# Substitutions in a minibinder against orotidine 5'-phosphate decarboxylase

The binder covers a surface of orotidine 5'-phosphate decarboxylase from Gammaproteobacteria that is formed by helices and an adjoining loop, with hydrophobic side chains lying beside charged ones. The binder itself is a 67-residue helical protein. Nothing here was measured experimentally: both the structures and the binding effects are computational predictions.

Target sequence: MSTKKLIVALDFSNSEEVSQIINFLNPEKCILKVGLQLYLAEGESILDLLTNKGFEIFLDLKLHDIPNTVNKAVEEIAQFNILMTTIHLQGGAEMIEAAKSAAGNTKILGVSLLTSLDENDTSELYGNSFDDQFTKLITLAKSSSVDGIVCSPKELISLHDLNKIKVVPGIRNTQTNDDQKRTMTSQEAYAQGADYIVVGRPITQANNIEAAIEEYLV

Starting binder sequence: SDEEADEEMRRMIRKAYKLAAKGDPESLEEAKKILKEIEKKAEKGEYKLHPYLDIAVGQTAIQELEQ

Co-folded model of the target and the binder:
């Protein structure tokens, strides 16, 4: 388990954009998230670049495939000394156990429902309400060997009884004029039991990236 | 040779990623076909390097773009 709690999302399309800001990011203060977009563009070379700079990596690929493929993919991930990686809970118990069996020291986090989905989506895809489908996936996470989950700020409140790692995206300490709903702050997320928070543009697009990082550490 | 097969695999993976990035239905179908071919060859032991992470990434990306 890392002693750091802040994950900075590198929501970029290439390593040049990463290189423009990497010197303002401090490996002693944050973990870096590499998602699908950046990995498709750069492949494993981005992992080497970040590791050579001393950063721990959250490799957020949300793997969803047949168990054998996920097992082999996670075996490769484990050799990159990755802190945490993600799989879809929707892939089922066999896929989850295949991932965990190959993970070595890498933590396996389950992803429940995509934040872009709503009640119409879950009814059409699964025949369930959003809340019912979420509950089924959390029950699967509890009974499986996943080390933790990625969950929304709203979901975090309902998960205080889950004794597993909780990674919480969607954290923002400031409101913009276009935001009609309050977002959860870093301080609120930590108080509600988040083990890690994920912050993207509020840090990467800040006028002073180093100062923005300090705001989210507390 | 094993090295030539691995180099071809890497070229095919990069091609599949470029096709997935285009995002149109024909390119996505071609990308799927390439990734399935690589997976079949890997299961037969035709590669020294293990391509499963790169295959899984490509397949996940295609699934997300089709939704």
């Amino acid at each position: 388990m890392s002693t750091k709690k802040l994950i900075v999302a590198l929501d970029f399309s290439n390593s040049e954009e990463v290189s423009q800001i990497i010197n303002f990011l401090n490996p002693e203060k944050c973990i870096l998230k590499v998602g699908l977009q950046l990995y498709l563009a750069e492949g494993e070379s981005i992992l080497d670049l970040l590791t050579n700079k001393g950063f721990e990596i959250f490799l957020d690929l949300k793997l969803h495939d047949i168990p054998n493929t996920v097992n082999k993919a996670v075996e490769e991930i484990a050799q990159f000394n990755i802190l945490m990686t993600t799989i879809h809970l929707q892939g089922g118990a066999e896929m989850i156990e295949a991932a965990k069996s190959a993970a070595g020291n890498t933590k396996i986090l389950g992803v429940s429902l995509l934040t872009s989905l709503d009640e119409n989506d879950t009814s059409e895809l699964y025949g369930n309400s959003f809340d019912d489908q979420f509950t089924k996936l959390i029950t699967l996470a509890k009974s499986s060997s996943v080390d933790g989950i990625v969950c929304s700020p709203k979901e975090l409140i309902s998960l205080h009884d889950l004794n597993k790692i909780k990674v919480v995206p969607g954290i923002r300490n400031t409101q913009t004029n276009d935001d009609q709903k309050r977002t959860m702050t870093s301080q609120e997320a930590y108080a509600q039991g988040a083990d890690y928070i994920v912050v993207g543009r509020p840090i990467t697009q800040a006028n002073n990236i180093e100062a923005a990082i300090e705001e989210y550490l507390v | 040779s094993d090295e030539e097969a691995d180099e071809e695999m890497r070229r095919m993976i990069r091609k599949a990623y470029k096709l997935a990035a285009k995002g149109d239905p024909e390119s996505l179908e071609e990308a799927k076909k390439i990734l399935k071919e690589i997976e079949k060859k890997a299961e037969k032991g035709e590669y020294k390097l293990h391509p499963y992470l790169d295959i899984a990434v490509g397949q996940t990306a295609i699934q997300e773009l089709e939704q």

Each round modifies the reference, meaning the best design so far, and is compared with it. Substituted positions always belong to the binder.

## Round 1: positions 53 and 59

The substitutions are L to F at position 53 and Q to M at position 59, both in helix 3. Binder L53 rests against target Y39, A73, E76 and I77, while Q59 grazes target D65 and T69. The pair is expected to reduce affinity greatly and is dropped. No reliable binding pose emerges, possibly because the ring disturbs the close fit around leucine.

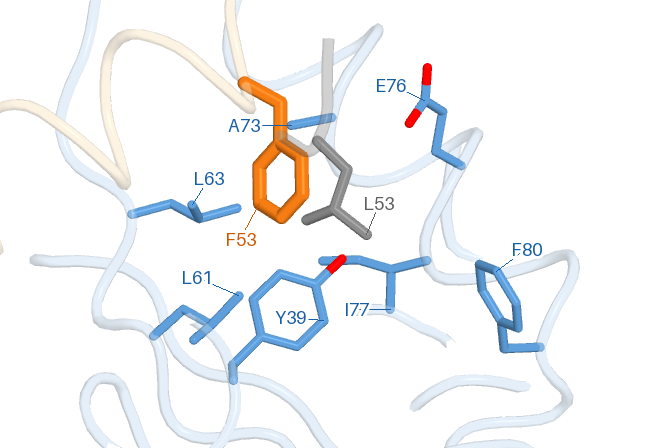
L to F at position 53 near target Y39, A73 and I77, with the old side chain gray, the new one orange and target residues blue. Each close-up shows one of several predicted models, with close polar atoms joined by dashes; only those that persist from model to model count as bonds in the text.

## Round 2: positions 39 and 57

This round combines E to T at position 39 with V to Y at position 57. Binder E39, in helix 2, hydrogen-bonds to target T69; V57, in helix 3, contacts target Y39, L40 and L61. A large reduction in affinity is expected, so the reference stays. The variant cannot be placed confidently. Tyrosine may crowd the hydrophobic patch, and threonine may be too short for the hydrogen bond.

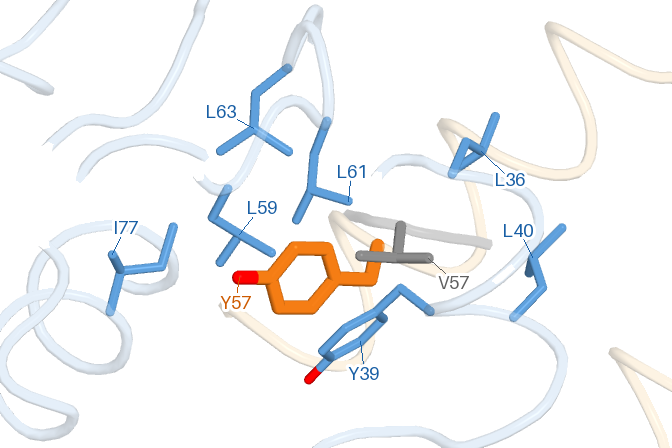
V to Y at position 57, overlaid on the reference pose near target Y39, L40 and L61.

## Round 3: position 17

Y to N at position 17 replaces a helix 1 ring that leans on target L40. The substitution is expected to reduce affinity and is not kept. The pose becomes uncertain, suggesting that in this background a small amide does not make up for the ring's hydrophobic contact.

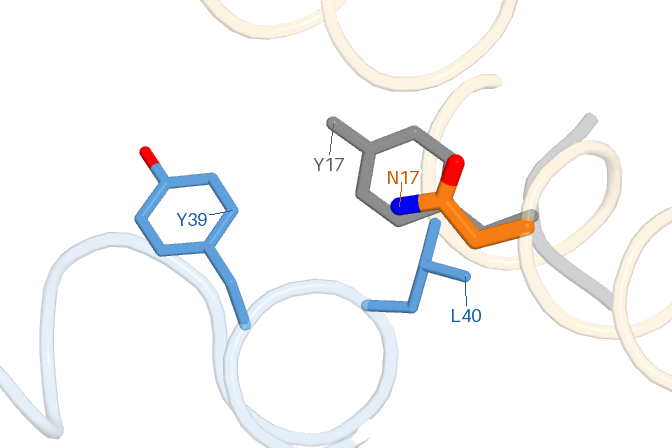
Y to N at position 17 beside target Y39 and L40.

## Round 4: positions 52 and 53

Y to W at position 52 accompanies L to Y at position 53. Binder Y52 lies against target K72, L53 sits among target Y39, A73 and I77, and both backbones hydrogen-bond to target E76. The changes are expected to reduce affinity sharply and are discarded. No dependable pose results, perhaps because two enlarged neighbors keep helix 3 from seating.

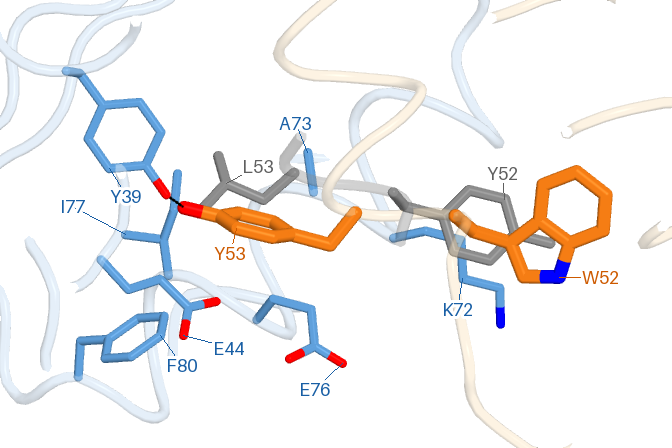
Y to W at position 52 and L to Y at position 53 near target Y39, K72 and E76.

## Round 5: positions 57 and 61

V to F at position 57 and A to L at position 61 alter one face of helix 3. Both original residues touch target L40; valine also meets target Y39 and L61, and alanine target L36. Expected affinity is greatly reduced, and the reference stands. The binding arrangement is unresolved. The patch is hydrophobic but may leave little room for larger side chains.

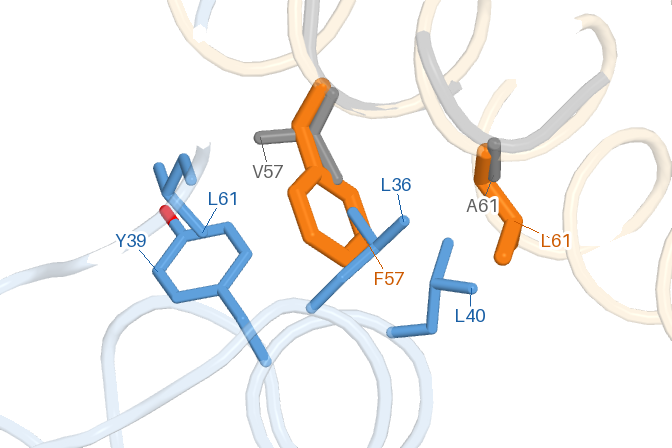
V to F at position 57 and A to L at position 61, overlaid on the reference pose near target L36 and L40.

## Round 6: positions 60 and 63

Here T to F at position 60 joins Q to D at position 63. Binder T60 skims the target loop from L61 to H64, and Q63 brushes target H64. Together they are expected to reduce affinity severely, and neither is retained. With no trustworthy pose, crowding of the loop by phenylalanine is only one possible cause.

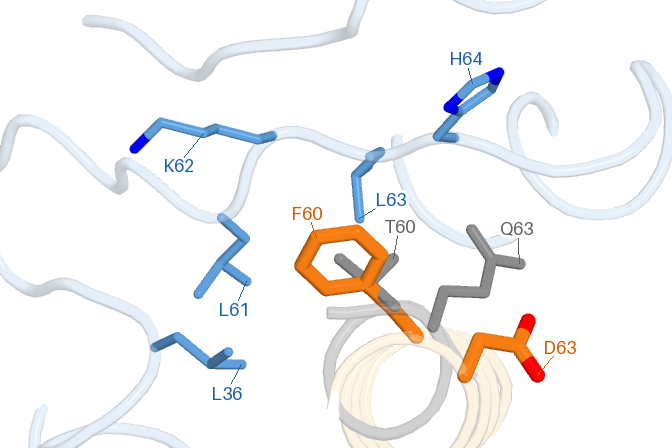
T to F at position 60 and Q to D at position 63 beside target L61 through H64.

## Round 7: position 50

H to R at position 50 changes a binder loop residue that contacts target E76. This is expected to enhance affinity, and the variant becomes the reference. Arginine keeps that contact and adds a salt bridge to target E75, although binder A61 loses touch with target L36. A long, positive side chain plausibly suits the two adjacent glutamates.

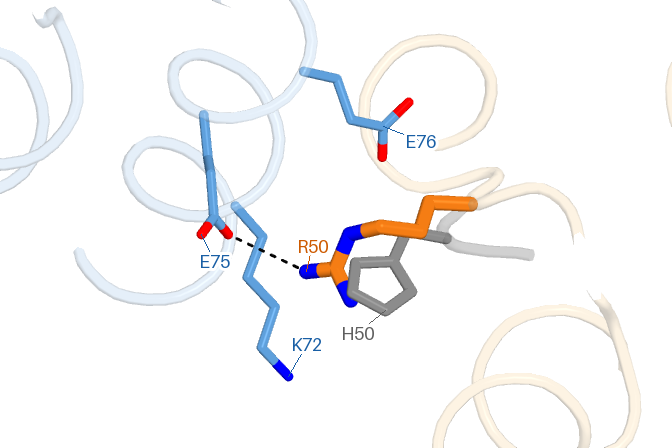
H to R at position 50 near target K72, E75 and E76.

## Round 8: position 53

L to W at position 53 replaces the leucine nestled among target Y39, A73, E76 and I77. On its own, it is expected to reduce affinity greatly, so leucine stays. No convincing pose is found. The double ring of tryptophan probably exceeds the space available.

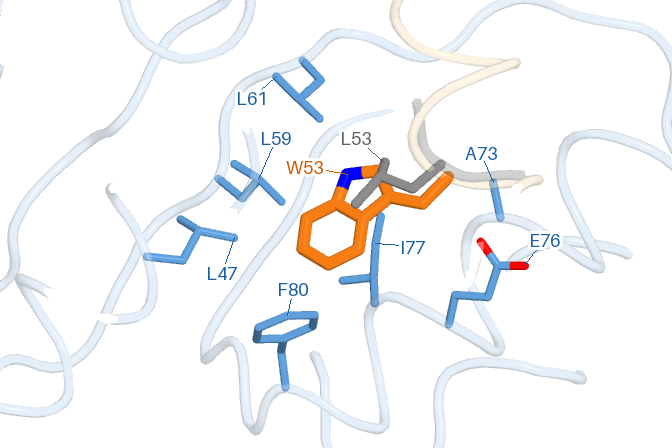
L to W at position 53 near target A73, E76, I77 and F80.

## Round 9: positions 57 and 64

The substitutions are V to A at position 57 and E to M at position 64. Valine contacts target Y39, L40 and L61, while glutamate only grazes target L36. The pair is expected to enhance affinity and is carried forward.

Binder A57 retains only the target Y39 contact, and M64 remains marginal. Binder A61 loses target L40, and binder D54 comes near the like-charged target E44. These contacts do not explain the gain, and neither substitution can be credited alone.

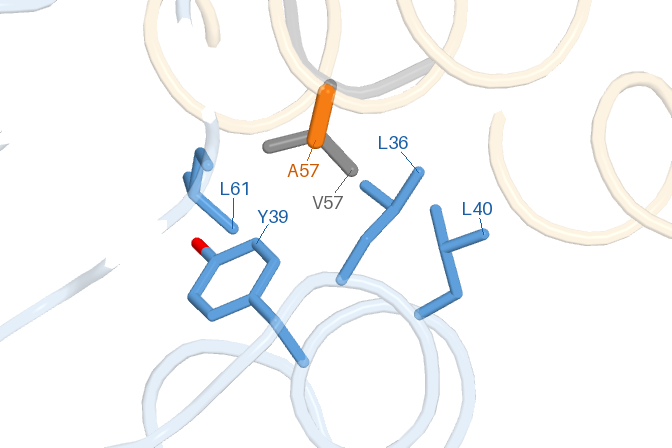
V to A at position 57 near target Y39, L40 and L61.

## Round 10: positions 17 and 20

Y to N at position 17 returns, now with A to I at position 20 in the same helix. Tyrosine lies against target L40, whereas alanine has no consistent contact. Enhanced affinity is expected, and both substitutions enter the reference.

Binder N17 touches target L40 and hydrogen-bonds to its backbone, with I20 just reaching the same residue. Binder Q59 gains a hydrogen bond to target D65, and binder L53 and A61 pick up packing with target A73 and L36, respectively. The contrast with round 3 suggests that asparagine depends on context, either I20 or the substitutions adopted since.

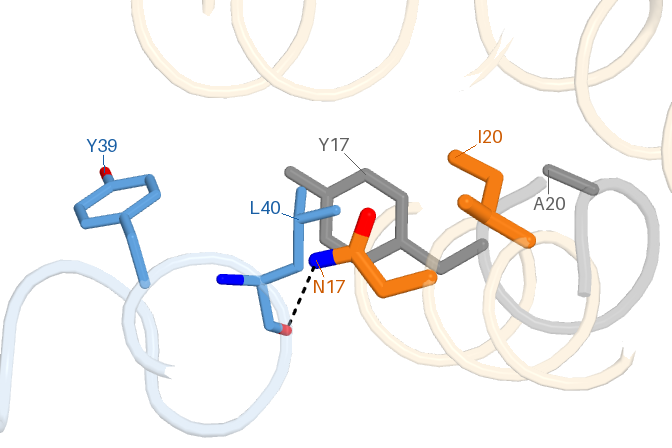
Y to N at position 17 and A to I at position 20 beside target Y39 and L40.

## Round 11: position 50

R to P at position 50 replaces the arginine that pairs with target E75 and touches E76. Proline is expected to reduce affinity sharply and is rejected. The pose is poorly defined. Beyond removing the charge, proline may restrict the loop that leads into helix 3.

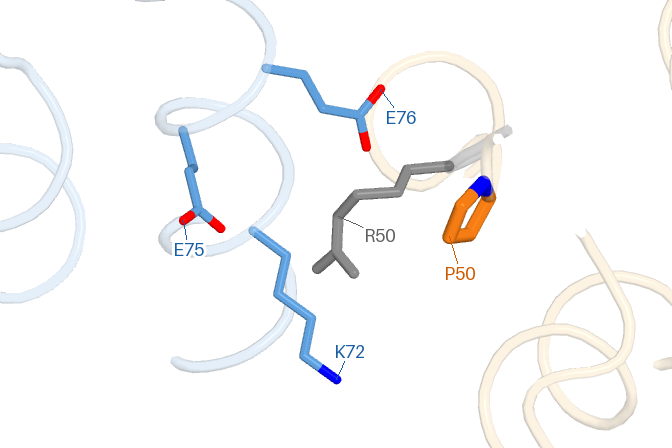
R to P at position 50, overlaid on the reference pose near target E75 and E76.

## Round 12: positions 57 and 60

A to Y at position 57 is paired with T to H at position 60. Alanine contacts target Y39, and threonine now hydrogen-bonds to the backbone of target H64. The expected result is a large reduction in affinity, leaving the reference unchanged. No reliable pose forms. As in rounds 2 and 5, a ring at position 57 may be too bulky, though it is never tested alone.

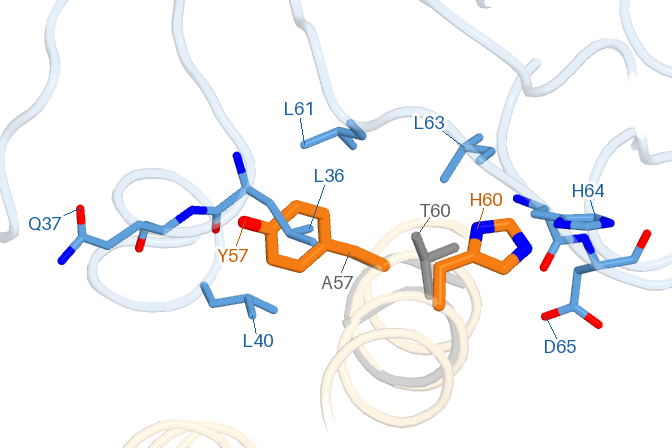
A to Y at position 57 and T to H at position 60, overlaid on the reference pose near target L40 and H64.

## Round 13: positions 53 and 54

L to F at position 53 comes with D to R at position 54. Leucine occupies its site between target Y39 and I77, and aspartate touches and hydrogen-bonds to target Y39. The combination is expected to reduce affinity greatly and is set aside.

Binder F53 nevertheless keeps leucine's contacts and reaches target F80, while binder R54 and R10 form salt bridges with target E44. Hydrogen bonds from position 54 to target Y39 and from binder Q59 to target D65 disappear. Those losses may contribute, but the contacts do not readily explain so large a decline.

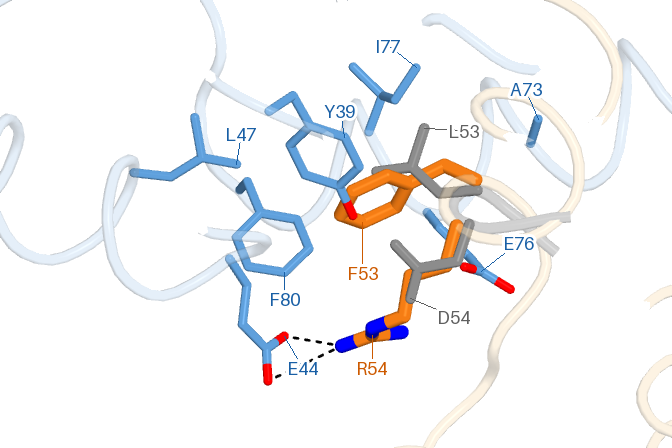
L to F at position 53 and D to R at position 54 near target Y39, E44 and F80.

## Round 14: positions 20 and 53

This round makes I to L at position 20 and L to P at position 53. Binder I20 brushes target L40, and L53 supplements its packing with a backbone hydrogen bond to target E76. Strongly reduced affinity is expected, so neither is kept. The binder has no well-defined placement. Proline lacks an amide hydrogen and leucine's reach, which could cost both interactions.

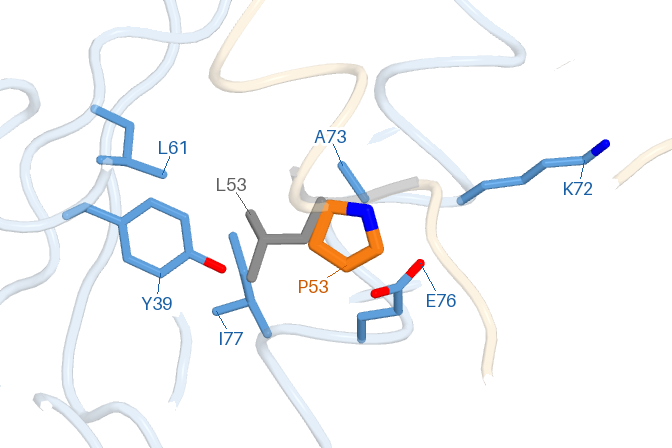
L to P at position 53, overlaid on the reference pose near target Y39, E76 and I77.

## Round 15: positions 50 and 51

The binder loop receives R to S at position 50 and P to A at position 51. Arginine engages target E75 and E76, and proline lightly touches E76. Affinity is expected to stay about the same, and the reference is retained.

Binder S50 still contacts target E76, A51 has no steady partner, and Y52 gains contact with target T69. The salt bridge and the backbone hydrogen bonds from binder Y52 and L53 to target E76 are lost, suggesting that they are dispensable in this loop variant.

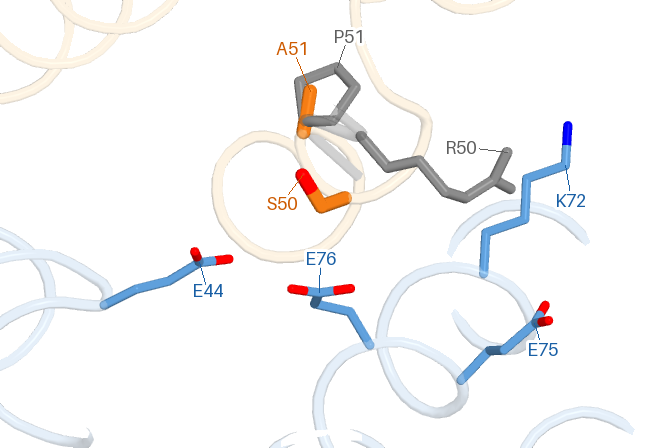
R to S at position 50 and P to A at position 51 near target E75 and E76.

## Round 16: positions 58 and 63

G to Y at position 58 accompanies Q to E at position 63. Glycine grazes target L40, and glutamine hydrogen-bonds to the backbone of target H64. These substitutions are expected to reduce affinity severely and are dropped.

Binder Y58 settles against target L40, but E63 makes no stable contact. Binder N17 and L53 lose packing with target L40 and A73, respectively, and Q59 loses its bond to target D65. The added ring may shift the binder away from these partners.

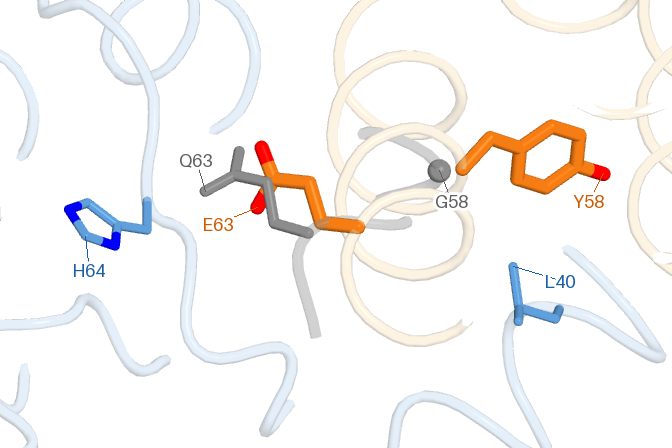
G to Y at position 58 and Q to E at position 63 near target L40 and H64.

## Round 17: positions 53 and 60

L to Y at position 53 and T to Y at position 60 replace the leucine beside target A73 and I77 and the threonine bonded to target H64. A large reduction in affinity is expected, and the reference holds. No credible pose is obtained, and either ring could obstruct the approach of helix 3.

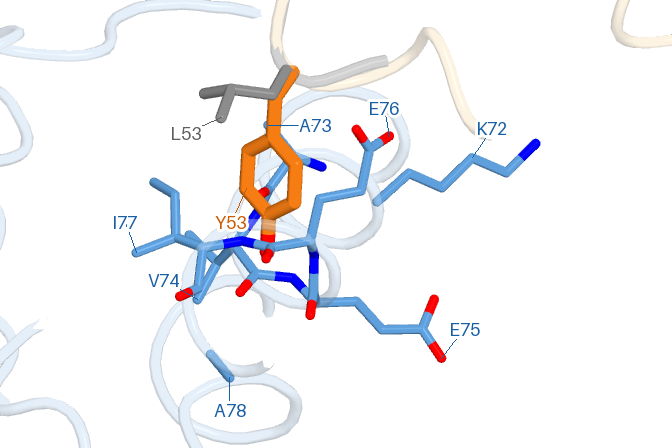
L to Y at position 53, overlaid on the reference pose near target A73, E76 and I77.

## Round 18: position 54

D to V at position 54 replaces the aspartate that both touches and hydrogen-bonds to target Y39. It is expected to reduce affinity and is not adopted. Valine preserves the packing but not the hydrogen bond, which suggests that the polar interaction is useful.

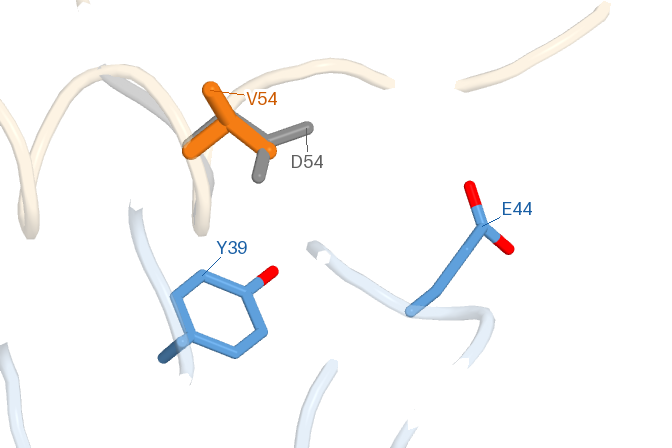
D to V at position 54 near target Y39 and E44.

## The final design and what the target favors

The best design is the reference from round 10, carrying N17, I20, R50, A57 and M64. Its modelled interface is confident, and its predicted binding is far better than that of the start.

Final binder sequence: SDEEADEEMRRMIRKANKLIAKGDPESLEEAKKILKEIEKKAEKGEYKLRPYLDIAAGQTAIQMLEQ

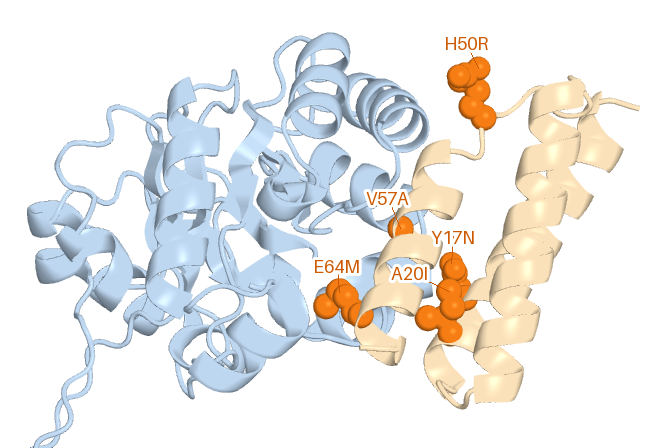
The final complex, with the target pale blue, the binder pale orange and side chains that differ from the start as orange spheres.

The predictions favor an interface carried by helix 3, with leucine at position 53 among target Y39, A73 and I77, and small residues at positions 57, 58 and 61. Polar binder side chains surround this core: D54 bonds to target Y39, Q59 to target D65, and T60 and Q63 to the backbone of target H64. Binder Y52 lies against target K72, which also forms a salt bridge with binder E43.

Arginine is favored over histidine at position 50, although serine paired with A51 does about as well. Binder N17 is favored only in the later background that includes I20. The predictions argue against tryptophan at position 53, proline at 50 and valine at 54. Other rings at positions 53, 57, 58 and 60, and proline at 53, also appear unfavorable, though that evidence comes only from paired substitutions.